Biochemist: The target is a bacterial MIP18 family-like domain-containing protein: MREALREIIDPEIGLNVIQLGLIRNVRIEPDQVMIRMILTTPFCPYGPALIEMTRQKAEQALGIPAFIELGMEMWDFSMMEEGIDLGWGLY

The starting minibinder is: SVRAHWRRLLSRPLVERRIRMLRRVIRLIRAGEELSEVELNSGEVEAQLGRFLLRRGARHGYTTPRARRLARVVDEAQAVLRAVRAAQ

A model of the two together, with the target as the first chain:
Amino acid sequence: MREALREIIDPEIGLNVIQLGLIRNVRIEPDQVMIRMILTTPFCPYGPALIEMTRQKAEQALGIPAFIELGMEMWDFSMMEEGIDLGWGLY
Amino acid sequence: SVRAHWRRLLSRPLVERRIRMLRRVIRLIRAGEELSEVELNSGEVEAQLGRFLLRRGARHGYTTPRARRLARVVDEAQAVLRAVRAAQ
């Protein structure tokens, strides 16, 4: 499932939901999967689409109903997957 | 292709949306409005994401007048937001 979710790209950032660290928790049960997800900001216009695409992909990958719970954490760059070229060029 | 990828990420619709969001934050702060922590954080994240994309695009040779305009707005937004945080 995690590798399947790498197909869900944030169109404004060009990184996938795994790279961005938007998937905070996954609980796989016999009859359903519960995913806690956040967005980079609460005002992102693509937020609802990203949530639904994540739900659909998880459901497709596992063959059981998938549900998304929005997390309360505020996103920051430290949540990004290790090894992502940040390109900050601080100096 | 790599150029098509960056042309999309720094396209007119996406860049204009980032500029509008950042300029709104700048305007409210300069008018003396008290923004919530969520609003401040969102502005900071948007500015940081804008700079992240600009630096990666430049690394792949994608630099345009539109990208330079976004860079100026990002710089201004970060300066204004930094000043607000220092005053807290």

How does it sit?

Structural biologist: All structures and outcomes here come from comparing computed predictions, not from measurement. The binder's first two helices meet the target loop around Glu12, which forms a salt bridge with binder Arg17. Helix 3 lays Val45, Leu49, Phe52 and Leu53 across a largely hydrophobic surface including target Ile13, Trp75 and Phe77.

Biochemist: The first trial gives the binder histidine in place of Leu14 and isoleucine in place of Leu49. Does predicted binding go down?

Structural biologist: Yes, sharply. Leu14 rests against target Glu12, and Leu49 against target Ile13, Trp75 and Phe77. The variant has no reliable placement, and neither swap can be blamed alone.

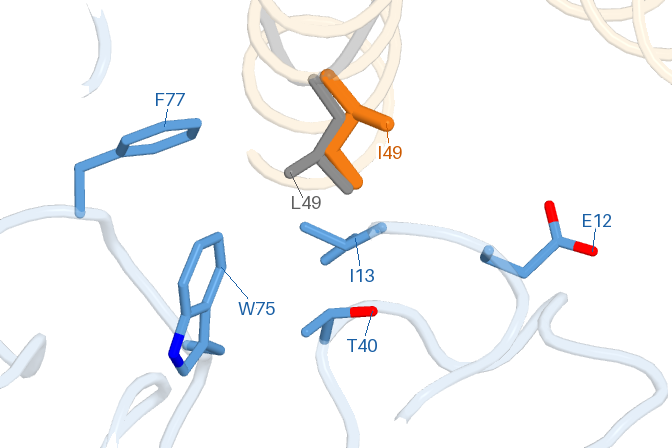
Isoleucine (orange) in place of Leu49 (gray), with target Ile13, Trp75 and Phe77 (blue). The close-ups each come from a single predicted structure, whose polar contacts are dashed; a bond that most other predictions lack is treated as absent in the text.

Biochemist: Does affinity improve with phenylalanine in place of both Trp6 and Met21?

Structural biologist: Yes, predicted affinity improves, making this the current lead. Position 6 has no lasting target contact either way, whereas Phe21 in helix 2 reaches target Phe43, which methionine does not. That packing may explain the gain, though the swaps come together.

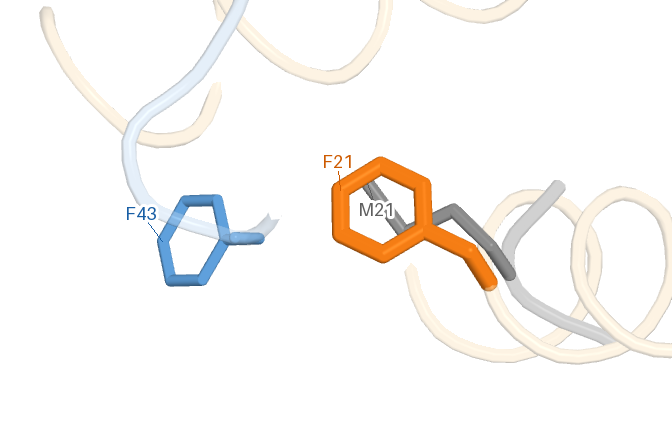
Phenylalanine in place of Met21, with target Phe43.

Biochemist: What is your estimate for arginine in place of Glu46?

Structural biologist: It greatly weakens binding, by this estimate. Glu46 in helix 3 only grazes target Thr41, yet the variant finds no convincing fit. Perhaps the longer, positive side chain cannot be accommodated.

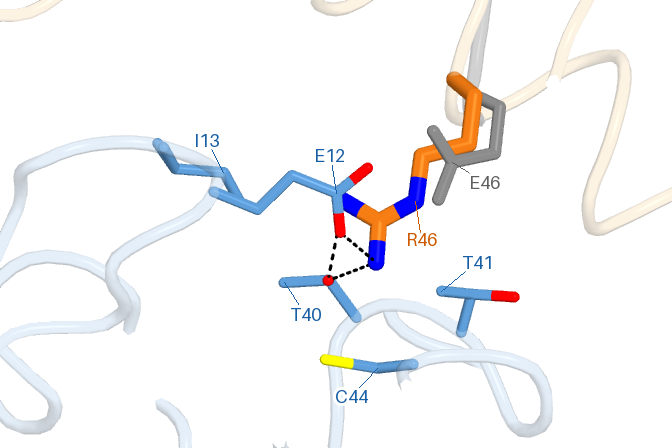
Arginine in place of Glu46, with target Thr40 and Thr41.

Biochemist: Is isoleucine in place of both Glu39 and Leu49 harmful or helpful?

Structural biologist: Very harmful, in the prediction. Position 39 brushes target Phe43 either way, while Ile49 keeps target Ile13 and Phe77 but loses Trp75. Branching nearer the backbone may spoil that fit, although the other swap could contribute.

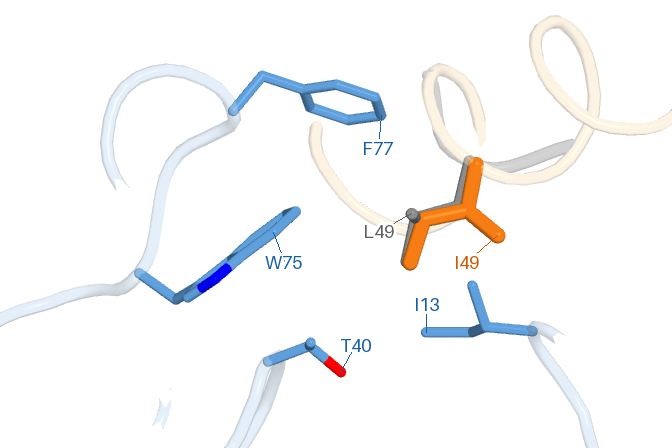
Isoleucine in place of Leu49, with target Ile13, Trp75 and Phe77.

Biochemist: Does histidine in place of Leu14, alone, make a poorer binder than the current lead?

Structural biologist: Yes, a far poorer one is predicted. Leucine's contact with target Glu12 gives way to an uncertain arrangement, so the contacts offer no explanation.

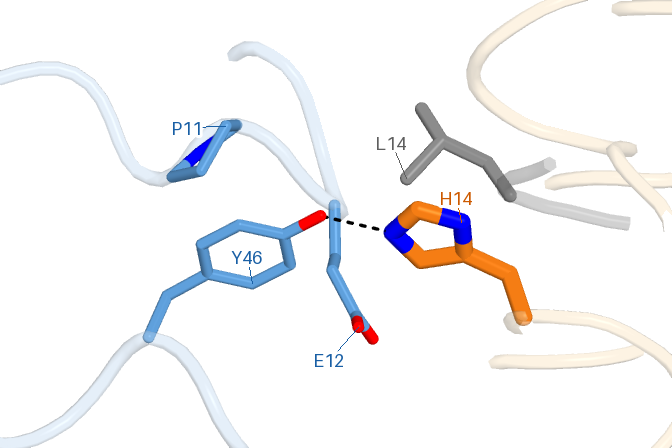
Histidine in place of Leu14, with target Pro11, Glu12 and Tyr46.

Biochemist: How do leucine in place of Arg18 and isoleucine in place of Leu49 alter the interaction?

Structural biologist: The modelled interaction is greatly diminished, with no dependable docking. Leucine cannot make Arg18's hydrogen bond to the backbone of target Glu12, but disturbed packing at binder position 49 could also matter.

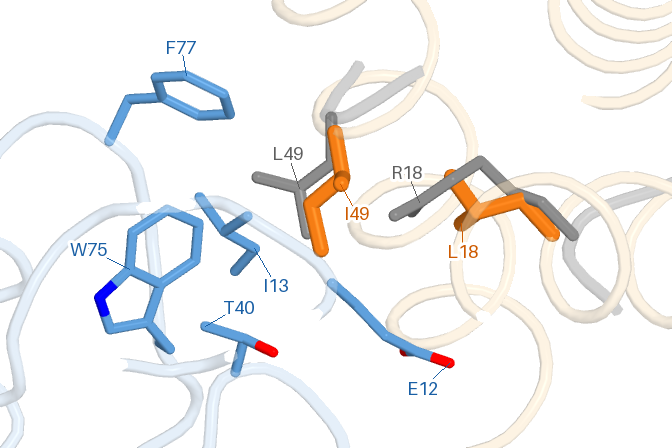
Leucine in place of Arg18 and isoleucine in place of Leu49, overlaid on the earlier pose, with target Glu12, Ile13 and Trp75.

Biochemist: With valine in place of Phe52 and glutamine in place of Arg59, does binding fall?

Structural biologist: Yes, predicted binding falls steeply, and the placement becomes unreliable. Phe52 covers target Leu15, Phe77 and Leu86, and Arg59 pairs with target Asp85. Losing either bulk or charge might be responsible.

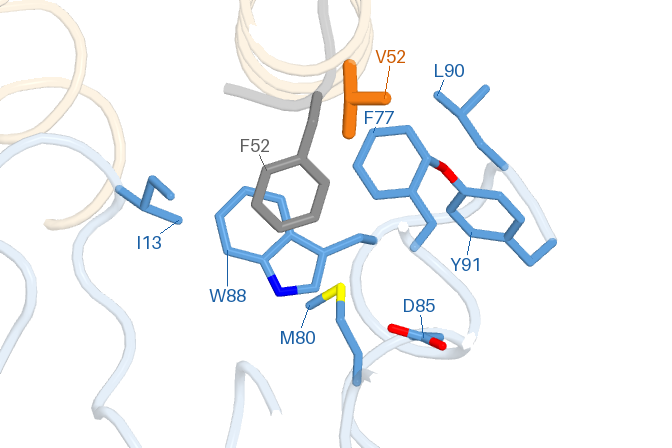
Valine in place of Phe52, with target Phe77, Met80 and Trp88.

Biochemist: Does histidine in place of Asn41 improve affinity?

Structural biologist: Yes, computed affinity improves, and the swap joins the current lead. This helix 3 position still lies against target Met74 and now hydrogen-bonds to the backbone of target Trp75, plausibly anchoring the helix. Binder Glu46 also settles against target Thr41.

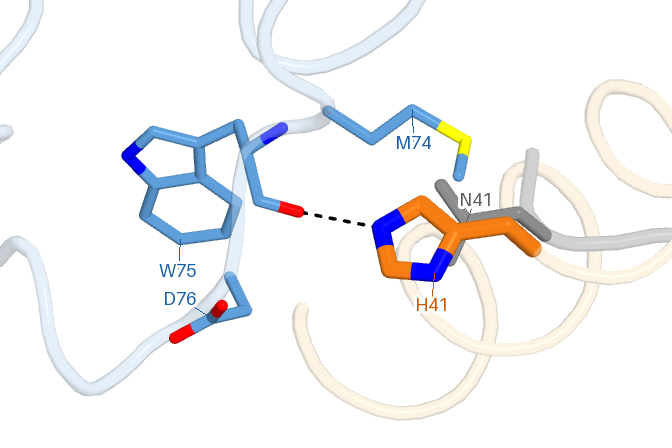
Histidine in place of Asn41, with target Met74 and Trp75.

Biochemist: What do you expect from phenylalanine in place of both Glu46 and Leu53?

Structural biologist: Much weaker binding is expected. The original residues touch target Thr41 and Ile13, respectively, and the variant has no settled position. Either ring might crowd the interface.

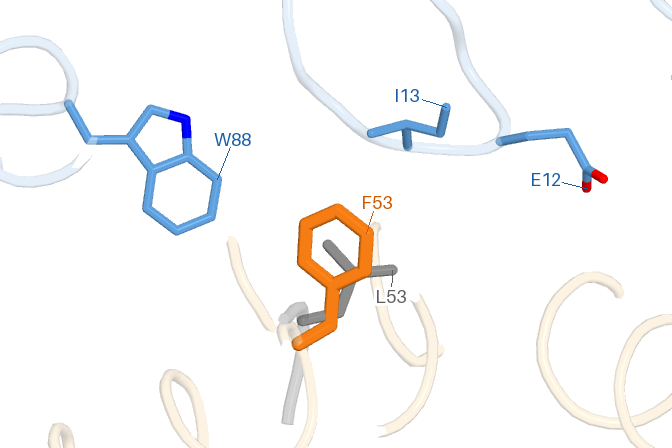
Phenylalanine in place of Leu53, with target Glu12, Ile13 and Trp88.

Biochemist: Does tyrosine in place of Arg18 help or harm the complex?

Structural biologist: It harms the modelled complex badly. Arginine's hydrogen bond to the backbone of target Glu12 becomes a glancing touch, although binder Glu46 gains a bond to target Thr41. Positive charge may matter beside the acidic Glu12.

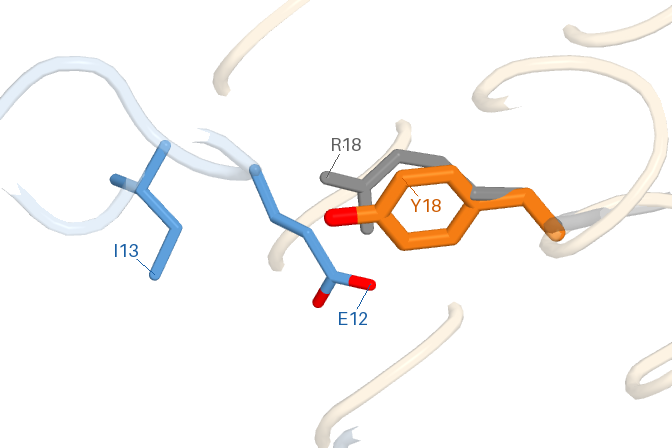
Tyrosine in place of Arg18, with target Glu12 and Ile13.

Biochemist: Is the binder poorer with methionine in place of Phe52?

Structural biologist: No, it is predicted to be about equivalent, and the current lead stays. Methionine keeps target Phe77 and trades target Leu15, Met80 and Ile84 for Leu86. Binder Arg56 gains target Asp85 and Leu86, while binder Arg18 loses its backbone bond. A flexible hydrophobic chain apparently suffices here.

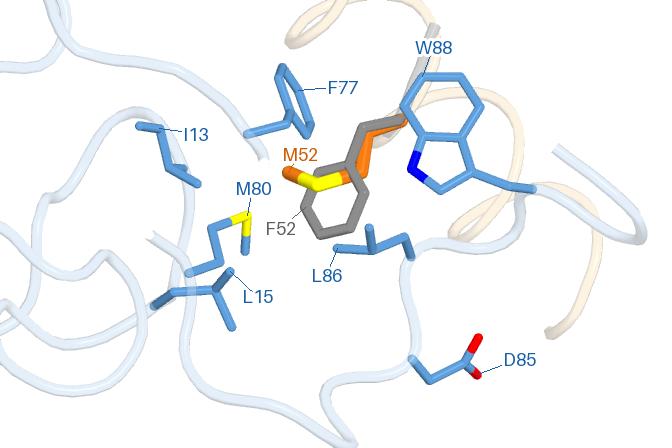
Methionine in place of Phe52, with target Leu15, Phe77 and Leu86.

Biochemist: How does leucine in place of Phe21 change the interaction?

Structural biologist: The computed interaction is essentially unaltered, so Phe21 stays. Leucine also meets target Phe43, suggesting that a ring is unnecessary. Binder Ser42 picks up target Pro42, and binder Glu46 bonds to target Thr41 and touches Phe43.

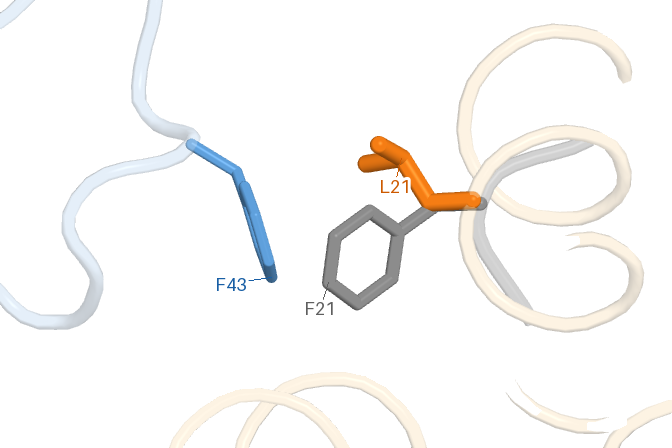
Leucine in place of Phe21, with target Phe43.

Biochemist: In the current lead, does histidine in place of Leu14 lower binding?

Structural biologist: No, predicted binding rises instead, and the swap is kept. Histidine retains target Glu12, adds target Pro11 and hydrogen-bonds to target Tyr46. Binder Arg18 exchanges its backbone bond for a salt bridge with Glu12, which binder Leu9 no longer touches. Binder Glu46 bonds to target Thr41, and binder Leu49 reaches target Thr40. Only His41 distinguishes this from the earlier trial of this swap alone, so it may hold the binder where His14 can find its partners.

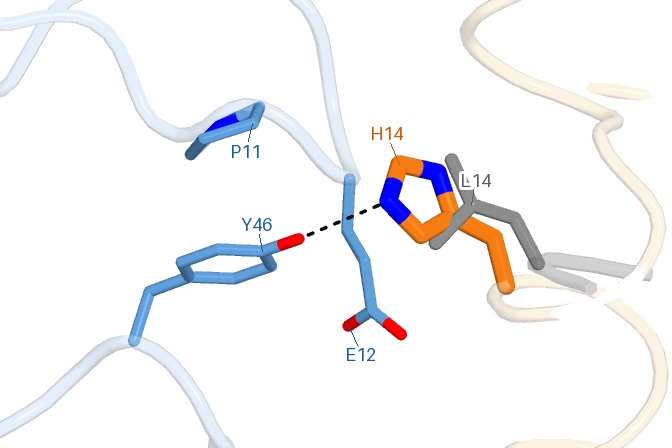
Histidine in place of Leu14, with target Pro11, Glu12 and Tyr46.

Biochemist: Is affinity improved by isoleucine in place of Arg59?

Structural biologist: No, predicted affinity drops heavily. Arg59 in helix 3 now only skims target Gly87 and Trp88, and isoleucine makes no consistent contact. So small a change does not explain the loss.

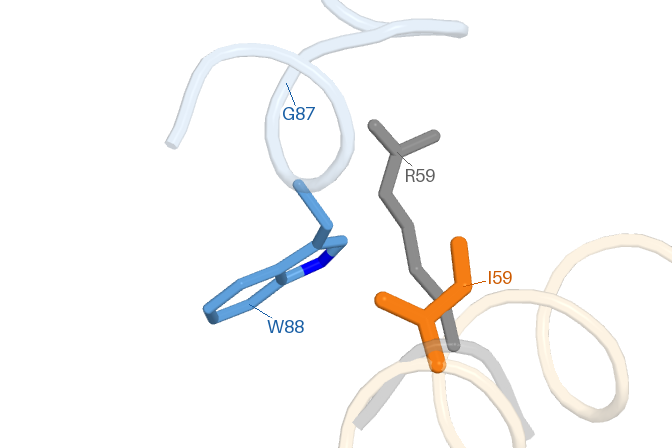
Isoleucine in place of Arg59, with target Gly87 and Trp88.

Biochemist: Would tyrosine in place of Phe21 strengthen, weaken or preserve binding?

Structural biologist: Roughly preserve it, by this estimate, leaving the current lead unchanged. Either ring leans on target Phe43, and the hydroxyl seems to add nothing.

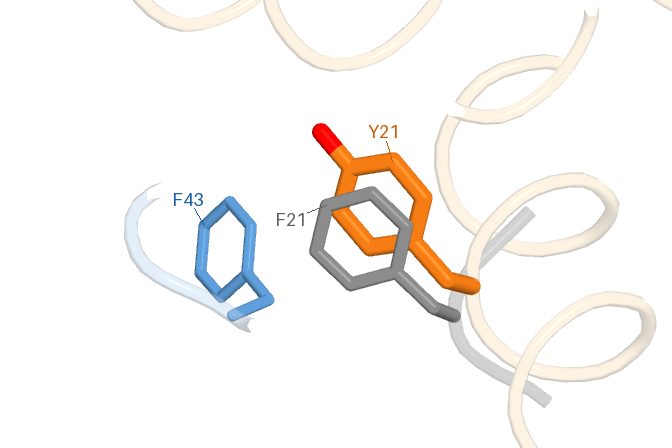
Tyrosine in place of Phe21, with target Phe43.

Biochemist: Is phenylalanine in place of Leu53, by itself, helpful or harmful?

Structural biologist: Very harmful, as modelled. Leucine nestles against target Ile13, whereas the variant cannot be placed with confidence. The ring is probably too bulky.

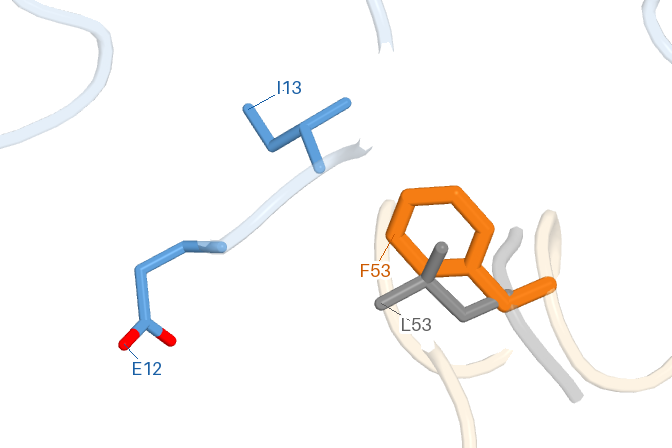
Phenylalanine in place of Leu53, with target Glu12 and Ile13.

Biochemist: Does tyrosine in place of Glu46 give a poorer binder?

Structural biologist: Yes, far poorer in the prediction. Tyrosine still touches target Thr41 but loses the hydrogen bond. Target Glu12 also loses its packing with binder Arg17 and its salt bridge with binder Arg18, suggesting that extra bulk displaces the neighbouring helix.

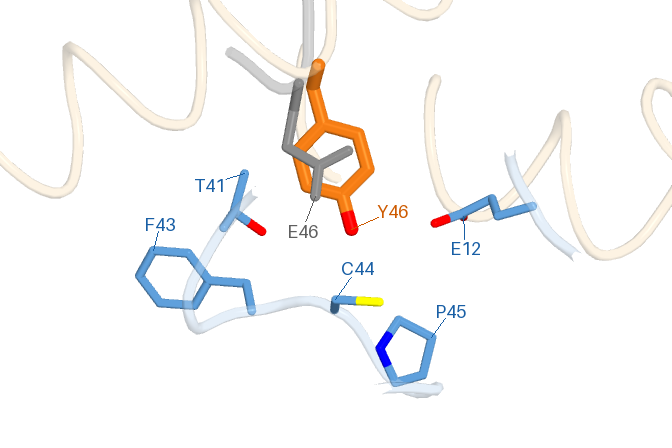
Tyrosine in place of Glu46, with target Glu12, Thr41 and Phe43.

Biochemist: Which design is best overall?

Structural biologist: The one carrying Phe6, His14, Phe21 and His41, which is predicted to bind far better than the start, with a confidently modelled interface: SVRAHFRRLLSRPHVERRIRFLRRVIRLIRAGEELSEVELHSGEVEAQLGRFLLRRGARHGYTTPRARRLARVVDEAQAVLRAVRAAQ

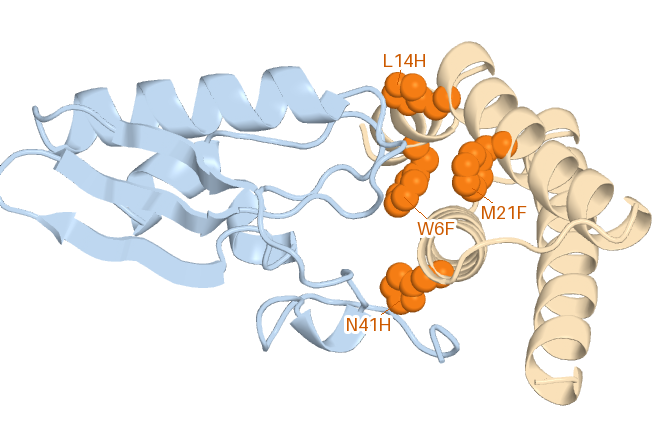
The final complex, with the target pale blue, the binder pale orange and changed side chains as orange spheres.

Biochemist: What does this target want from a binder?

Structural biologist: The predictions favor a hydrophobic helix face, with binder Val45, Leu49, Leu53 and phenylalanine or methionine at 52 covering target Ile13, Trp75 and Phe77. Phenylalanine, leucine or tyrosine at binder position 21 suits target Phe43.

Around that face they favor polar partners: binder Arg17 and Arg18 for target Glu12, binder Glu46 for target Thr41, and binder His41 for the backbone of target Trp75. Binder His14, which reaches target Tyr46, helps only with His41 present.

They argue against bulkier residues at binder positions 46 and 53, and against replacing Arg18 or Arg59. Isoleucine at 49 and valine at 52 are also suspect, though neither appears alone.